Engineer: The target is a GAF domain-containing protein from Planctomycetota: MVGSPSASSVSSRETCAAGFLTAVDSPSHGIFGGYLLVDTVGRPLEFYCTAPIRVSRAQQILYGHTLESHLHGKQIGATLIEESSLEPRVVLTDLPAMLHAGIHTSVPLGLVKTNEEESSSCELGMLRIGSRSVRFDGNNESLVSLMRERLSFLDPQFDVAEPFERIRAAIEEAQKR

The starting minibinder is: MRRRRRRVYAAEARIGGVRFYLVVLRIGDEDFPVMKIRFRPFSEEERREGREELEELLRRVRLSEEFRRFVLRLVELLA

Predicted structure:
């Protein structure tokens, strides 16, 4: 069946250049999700932080090896992306399990390479931006072109790995005392 | 269609030029609080007044004491 009703399709969210998604995992505090939305030069526009998540024994048992993808990708990642009032052109993460959010969202997701051993066994696409690599789930030409276009909105001097340090620092500082 | 999450509570405070939202989502049978912050620069007086507003908001919402302190520290850090 064709025909999406255009009369009721109004963009519900303002766009922004990028979102940065990560989690801080502390044995003593639990897992905090963090999501920072920025403009083209990296100025913060919105920041989201979850309450700490503690994994139950039942979840550990029932999810087994899939626990991290469920926790990071679905529970934290998809939830924060869906709850945000801005729609970023791309979401970047430094945690491989956060790429699983792509099953639950339409926003392009990329993994910022932090070192060589972070290579997954999947055939991920890859693009270079500055001194960093961005990997994404799929390597067909249309996805590569889309990712290149979306990443091109970022200032060339912007280090796409730096916002993860800002998020981590903010969460860790707030955990003191 | 069944929604996988619902908002069961939402509250807002303004701290200077920054809006702080506390949203409680129902995901399955569990509540999942999320704090949202929207930025612009604070003045010193706005930070002081907004702190009081946020503290009042946090008293109205049932959060763990750990997360309440976390939120207030995060506001101090970001403001």
């Amino acid at each position: 069946m064709v025909g999406s009703p255009s009369a009721s399709s109004v963009s519900s969210r303002e766009t922004c250049a990028a979102g940065f998604l990560t989690a801080v995992d502390s044995p003593s505090h639990g897992i905090f999700g963090g999501y920072l939305l920025v403009d083209t030069v990296g100025r913060p526009l919105e920041f989201y932080c979850t309450a700490p998540i503690r994994v139950s024994r039942a979840q550990q048992i029932l999810y087994g090896h899939t626990l991290e993808s469920h926790l990071h990708g679905k529970q934290i990642g998809a939830t924060l992306i869906e709850e945000s009032s801005l729609e970023p052109r791309v979401v970047l993460t430094d945690l491989p399990a956060m790429l699983h959010a792509g099953i639950h969202t339409s926003v392009p997701l990329g993994l910022v390479k932090t070192n060589e051993e972070e290579s997954s066994s999947c055939e991920l696409g890859m693009l270079r931006i500055g001194s960093r690599s961005v990997r994404f789930d799929g390597n067909n030409e249309s996805l590569v072109s889309l990712m290149r276009e979306r990443l091109s909105f970022l200032d060339p001097q912007f280090d796409v790995a730096e916002p993860f340090e800002r998020i981590r620092a903010a969460i860790e500082e707030a955990q003191k005392r | 269609m069944r929604r996988r999450r619902r908002r069961v509570y939402a509250a807002e405070a303004r701290i200077g030029g920054v809006r702080f939202y506390l949203v409680v989502l129902r995901i399955g049978d569990e509540d999942f609080p999320v704090m949202k912050i929207r930025f612009r620069p604070f003045s010193e007086e706005e930070r002081r007044e907004g702190r009081e507003e946020l503290e009042e908001l946090l008293r109205r919402v049932r959060l763990s004491e750990e997360f309440r302190r976390f939120v207030l520290r995060l506001v101090e850090l970001l403001a």

Analyst: Structures and binding outcomes here are all predictions from modelled interfaces, not measurements.

Engineer: What about binder isoleucine 37 to alanine and leucine 74 to proline?

Analyst: Ile37 pairs its strand backbone with target Phe47, and both residues pack against that ring. The modelled interface deteriorates, with no reliable pose. Alanine probably covers too little, while proline likely disrupts the binder's third helix.

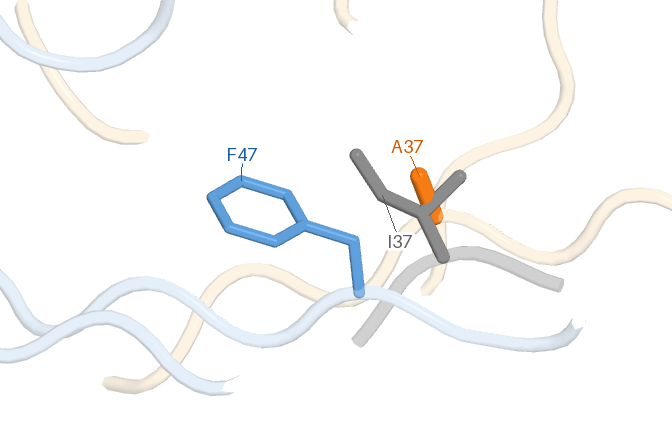
Isoleucine 37 to alanine by target Phe47, with the old side chain gray, the new orange and target residues blue. Here and below, any dashes link polar atoms that lie close in one sampled model; only those that persist from model to model count as bonds in the text.

Engineer: Arginine 5 to phenylalanine, with valine 18 to isoleucine?

Analyst: Arg5, on the first strand, forms salt bridges with target Glu82 and Glu83; Val18 makes no lasting contact. The pair is predicted to boost binding and becomes the incumbent. Phe5 lies against both glutamates and target Thr79, suggesting that covering this helix matters more than pairing charges.

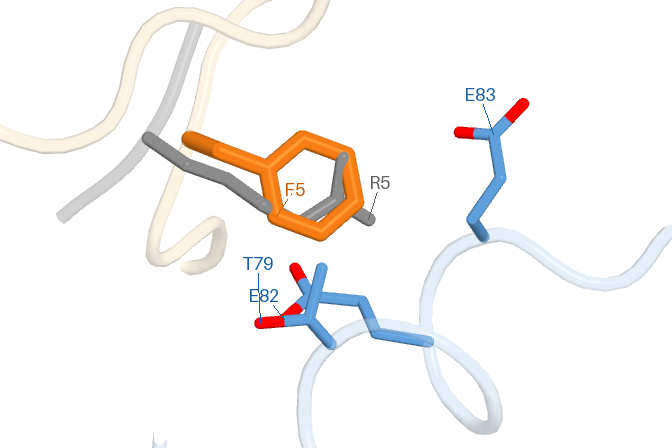
Arginine 5 to phenylalanine by target Thr79, Glu82 and Glu83.

Engineer: Valine 34 to isoleucine, phenylalanine 39 to tryptophan and phenylalanine 67 to glutamate?

Analyst: Val34 touches target Tyr48 and Leu80, loop residue Phe39 covers target Pro44 through Phe47, and helical Phe67 covers target Thr50 through Pro52. The set underperforms in silico. Ile34 loses Tyr48, Trp39 loses a backbone hydrogen bond to target Leu45, and Glu67 loses Thr50. Any could contribute.

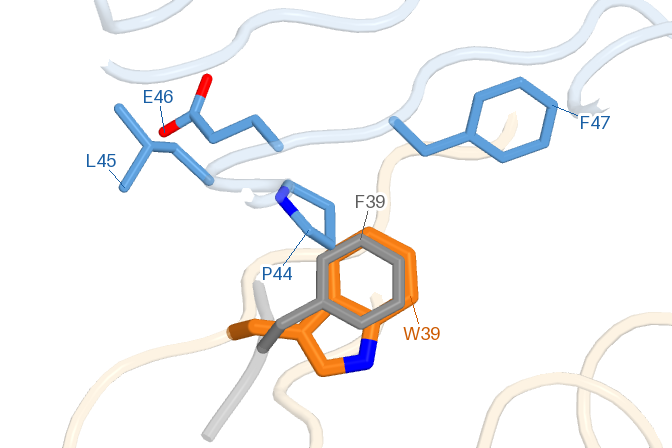
Phenylalanine 39 to tryptophan by target Pro44 through Phe47.

Engineer: Proline 33 to methionine, phenylalanine 67 to leucine and arginine 73 to glutamine?

Analyst: Pro33 pairs with target Ala51 beside Phe67's patch, and Arg73 forms a salt bridge with target Glu173. The calculation disfavors this combination. No dependable pose emerges, so contacts cannot explain why.

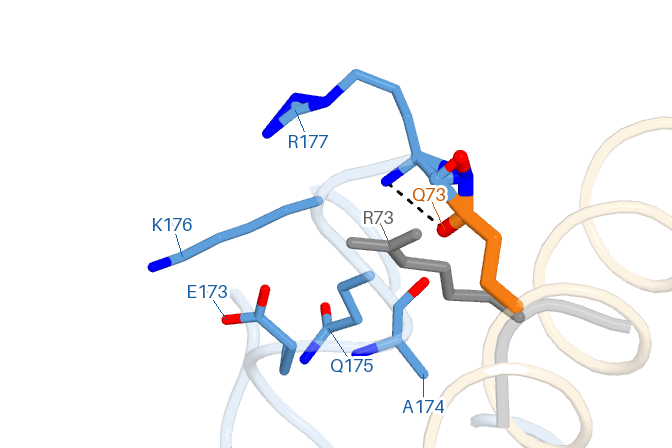
Arginine 73 to glutamine by target Glu173 through Arg177.

Engineer: Valine 34 to isoleucine with phenylalanine 67 to isoleucine?

Analyst: The originals rest on target Tyr48 and Leu80, and Thr50 through Pro52, respectively. This is predicted to be damaging, and the pose is uncertain. Isoleucine may substitute poorly for a flat ring at 67.

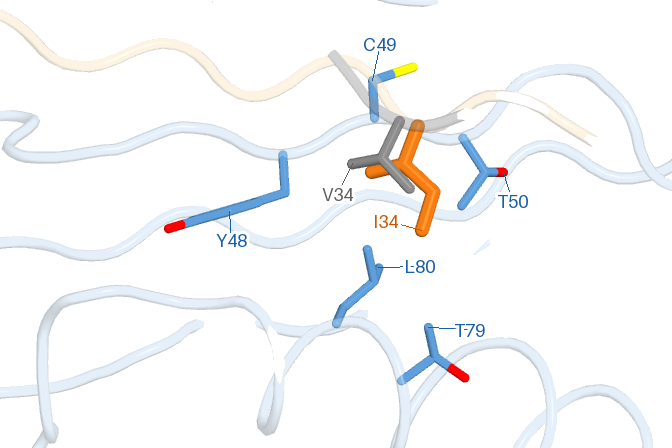
Valine 34 to isoleucine by target Tyr48, Thr79 and Leu80.

Engineer: Phenylalanine 5 to serine, methionine 35 to phenylalanine and phenylalanine 39 to leucine?

Analyst: Phe5 covers the target's Thr79 helix, Met35 pairs with target Cys49, and Phe39 covers target Pro44 through Phe47. The variant underperforms, without a trustworthy pose. Removing rings from both patches plausibly costs packing.

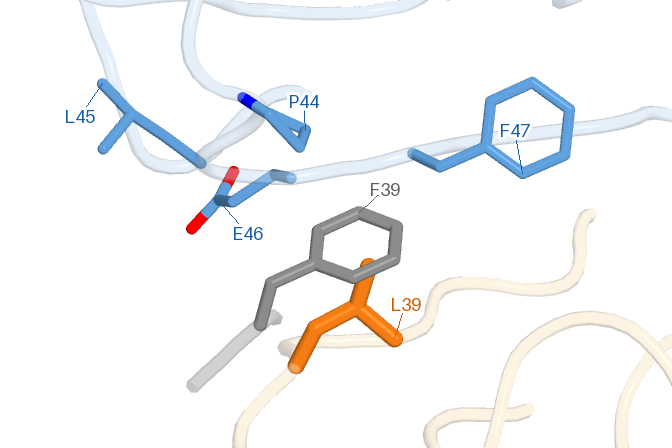
Phenylalanine 39 to leucine by target Pro44 through Phe47.

Engineer: Arginine 4 to phenylalanine with methionine 35 to phenylalanine?

Analyst: Arg4 hydrogen-bonds to target Lys74, Thr79 and Glu82 and touches His104; Met35 meets target Cys49 only through backbone. The modelled interface improves, and both mutations carry forward. Phe4 nestles against target Lys74, Ala78, Thr79 and His104, while Phe35 adds packing on Cys49. Either ring may help by burying more surface.

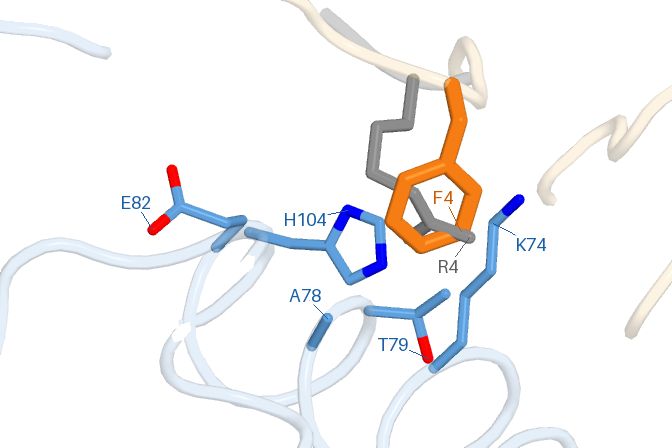
Arginine 4 to phenylalanine by target Lys74, Ala78, Thr79 and His104.

Engineer: Arginine 38 to phenylalanine with phenylalanine 67 to glutamate?

Analyst: Arg38, on the pairing strand, forms a salt bridge with target Glu46; Phe67 covers target Thr50 through Pro52. Predicted binding diminishes sharply. Phe38 still touches Glu46 without the charge pairing, and Glu67 retains only Pro52. A carboxylate probably suits that uncharged patch poorly.

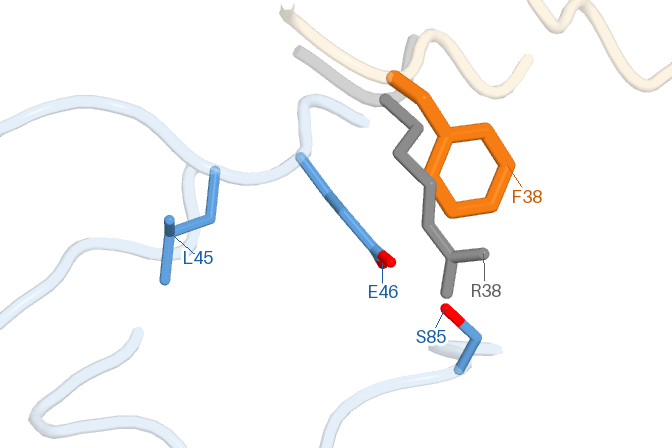
Arginine 38 to phenylalanine by target Leu45, Glu46 and Ser85.

Engineer: Phenylalanine 5 to tyrosine, valine 34 to isoleucine and arginine 38 to phenylalanine?

Analyst: Phe5 lies on target Thr79, Glu82 and Glu83, Val34 on Tyr48 and Leu80, and Arg38 on Glu46. The calculation favors the trio, making it the incumbent. Tyr5 adds a hydrogen bond to Glu83, Ile34 trades Tyr48 for Thr79, and Phe38 reaches target Ser85. Earlier losses involving Ile34 or Phe38 may therefore reflect their companion mutations.

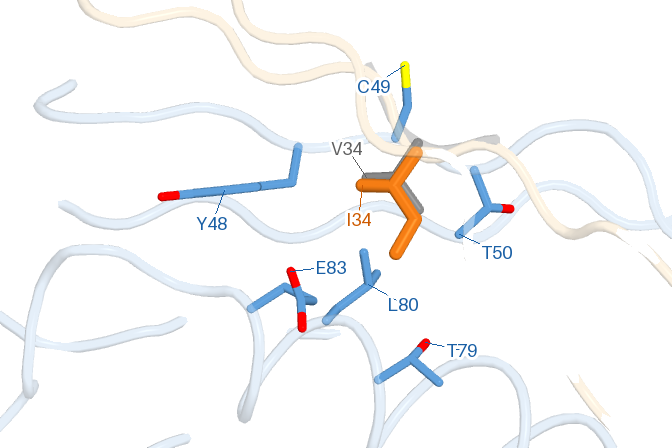
Valine 34 to isoleucine by target Tyr48, Thr79 and Leu80.

Engineer: Isoleucine 27 to glutamate, phenylalanine 39 to tryptophan and leucine 74 to methionine?

Analyst: Ile27 grazes target Gln75 and Thr79, Phe39 covers target Pro44 through Phe47, and Leu74 touches target Phe47 and Ala174. The modelled interface deteriorates. Trp39 keeps its contacts, but Met74 leaves Phe47 and several binder residues lose Thr79, suggesting looser packing.

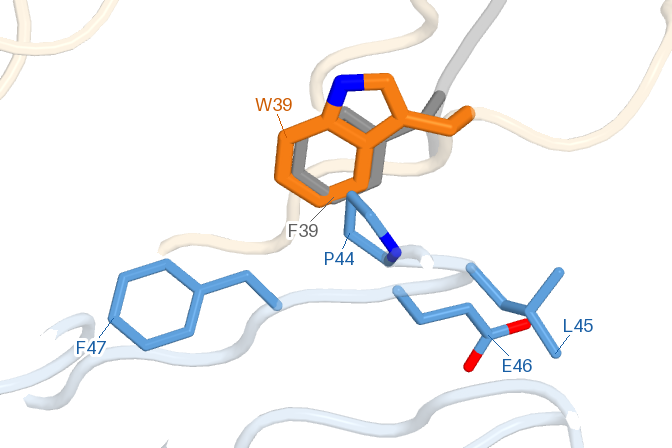
Phenylalanine 39 to tryptophan by target Pro44 through Phe47.

Engineer: Phenylalanine 4 to arginine, isoleucine 37 to leucine and phenylalanine 38 to arginine?

Analyst: Phe4 sits between the target's Thr79 helix and His104, Ile37 on target Phe47, and Phe38 on target Glu46 and Ser85. This underperforms badly in silico. Leu37 keeps its contacts and both arginines regain polar bonds, but Arg4 misses target Ala78 and His104. Those bonds apparently cannot replace aromatic packing.

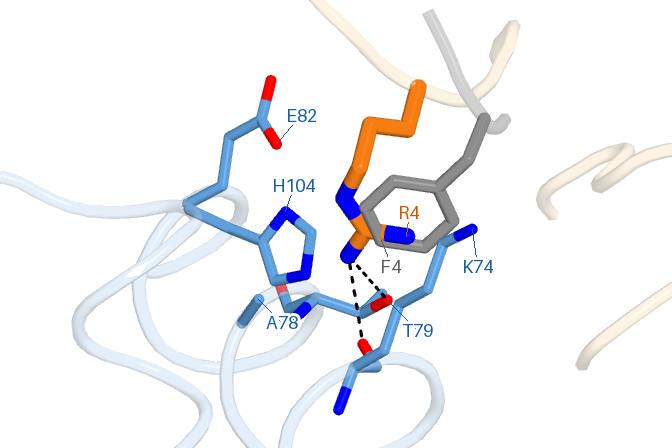
Phenylalanine 4 to arginine by target Lys74, Ala78, Thr79 and His104.

Engineer: Arginine 2 to glutamine with tyrosine 5 to aspartate?

Analyst: Arg2 has no stable partner, whereas Tyr5 covers target Thr79, Glu82 and Glu83. The pair is predicted to diminish binding. Neither replacement holds a contact, and neighboring Phe4 loses most of its packing. The glutamates probably repel aspartate.

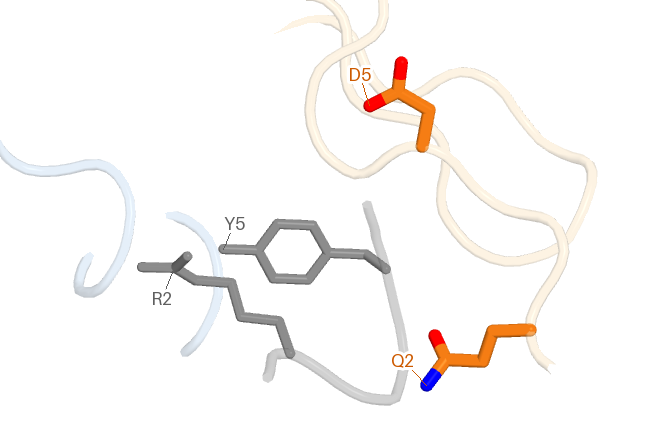
Tyrosine 5 to aspartate and arginine 2 to glutamine, with the old binder overlaid on the new pose and no target residue close enough to draw.

Engineer: Phenylalanine 4 to arginine, tyrosine 5 to arginine and phenylalanine 39 to tryptophan?

Analyst: The first two cover the target's Thr79 helix, and Phe39 pairs with target Leu45. The calculation strongly disfavors this. Arg4 finds no stable partner and Trp39 loses the backbone bond. Arg5 gains a salt bridge to target Glu82, seemingly too little compensation.

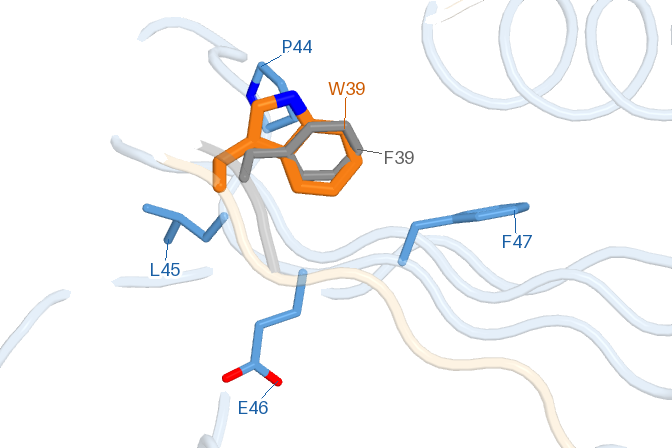
Phenylalanine 39 to tryptophan by target Pro44 through Phe47.

Engineer: Isoleucine 15 to histidine, phenylalanine 42 to leucine and serine 43 to threonine?

Analyst: Neither strand residue Ile15 nor the two loop residues consistently touch the target. The variant outperforms in silico and becomes the incumbent. The replacements make no steady contact either. Binder Met1 gains target His104 and binder Arg73 packs against target Arg177, but other contacts disappear, so the cause is unclear.

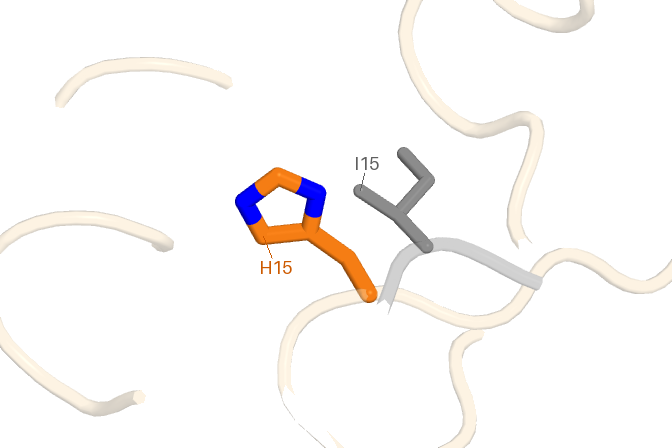
Isoleucine 15 to histidine, with no target residue close enough to draw.

Engineer: Phenylalanine 39 to tyrosine with glutamate 66 to serine?

Analyst: Phe39 covers target Pro44 through Phe47, and helical Glu66 forms a salt bridge with target Arg54. These mutations are predicted to be damaging. Tyr39 loses Glu46 and Phe47, and Ser66 merely brushes target His29. Either the lost packing or the lost charge pair could be responsible.

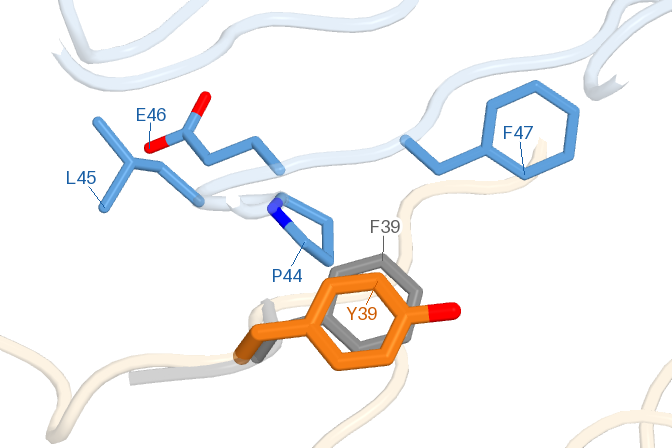
Phenylalanine 39 to tyrosine by target Pro44 through Phe47.

Engineer: Phenylalanine 67 to glutamate, valine 75 to alanine and glutamate 76 to aspartate?

Analyst: Of these helix residues, only Phe67 holds the target, at Thr50 through Pro52. The modelled interface deteriorates markedly. Glu67 loses Thr50, again suggesting that charge fits poorly here, though the other mutations could weaken the helix.

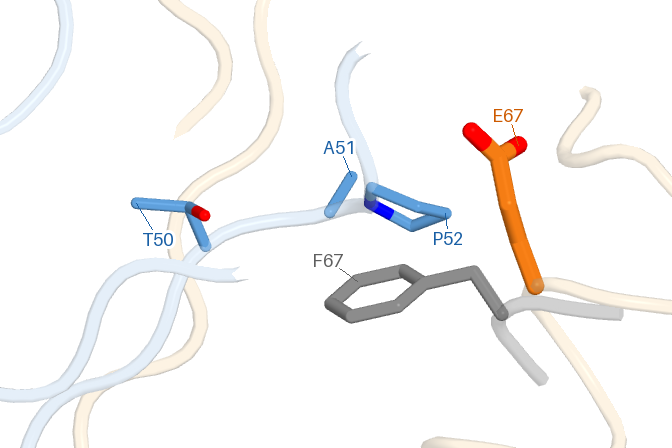
Phenylalanine 67 to glutamate by target Thr50, Ala51 and Pro52.

Engineer: Tyrosine 21 to lysine, phenylalanine 67 to threonine and leucine 74 to phenylalanine?

Analyst: Tyr21 lacks a steady contact, Phe67 covers target Thr50 through Pro52, and Leu74 touches target Phe47, Ala170 and Ala174. The set is disfavored by the calculation. Phe74 adds target Ile171, but Thr67 hardly reaches its patch, probably the greater cost.

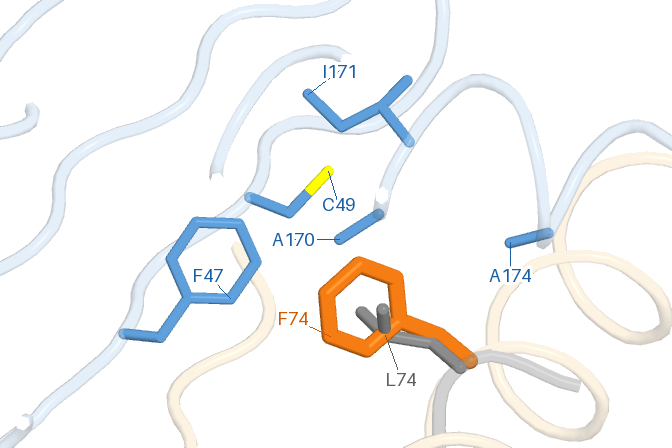
Leucine 74 to phenylalanine by target Phe47, Ala170, Ile171 and Ala174.

Engineer: Which design is best overall?

Analyst: The incumbent from round 14, predicted to bind far better than the start: MRRFYRRVYAAEARHGGIRFYLVVLRIGDEDFPIFKIFFRPLTEEERREGREELEELLRRVRLSEEFRRFVLRLVELLA

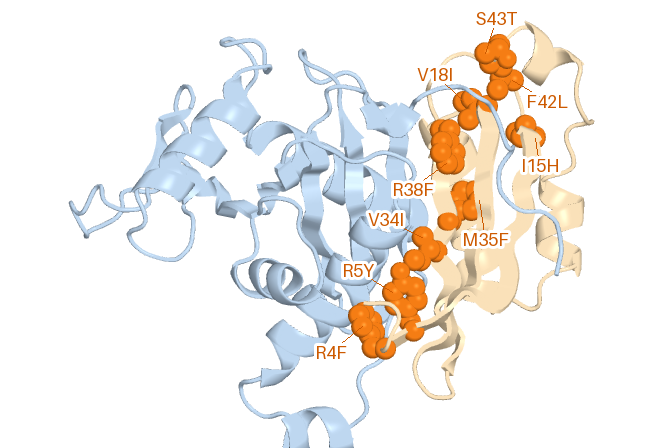
The final complex, target pale blue and binder pale orange, with side chains changed from the start as orange spheres.

Engineer: What does this target want from a binder?

Analyst: The predictions favor a strand, binder residues 33 to 39, whose backbone pairs with target Leu45, Phe47, Cys49 and Ala51. It carries hydrophobic side chains: Ile34, Phe35, Ile37, Phe38 and Phe39. Against the target's Thr79 helix, they favor aromatic rings at binder positions 4 and 5, with tyrosine able to hydrogen-bond to target Glu83.

On the binder's helix, the favored design keeps Phe67 over target Thr50 through Pro52, and Phe70, Leu74, Leu77 and Leu78 across target Phe47 and the Ala174 helix. Salt bridges flank this packing, from binder Arg7 to target Glu83 and binder Glu66 to target Arg54.

The calculations argue against replacing Phe39 or Phe67, returning to arginine at 4, putting an acid at 5, or placing proline within the helix. Since mutations always come in groups, these preferences for individual positions remain inferences.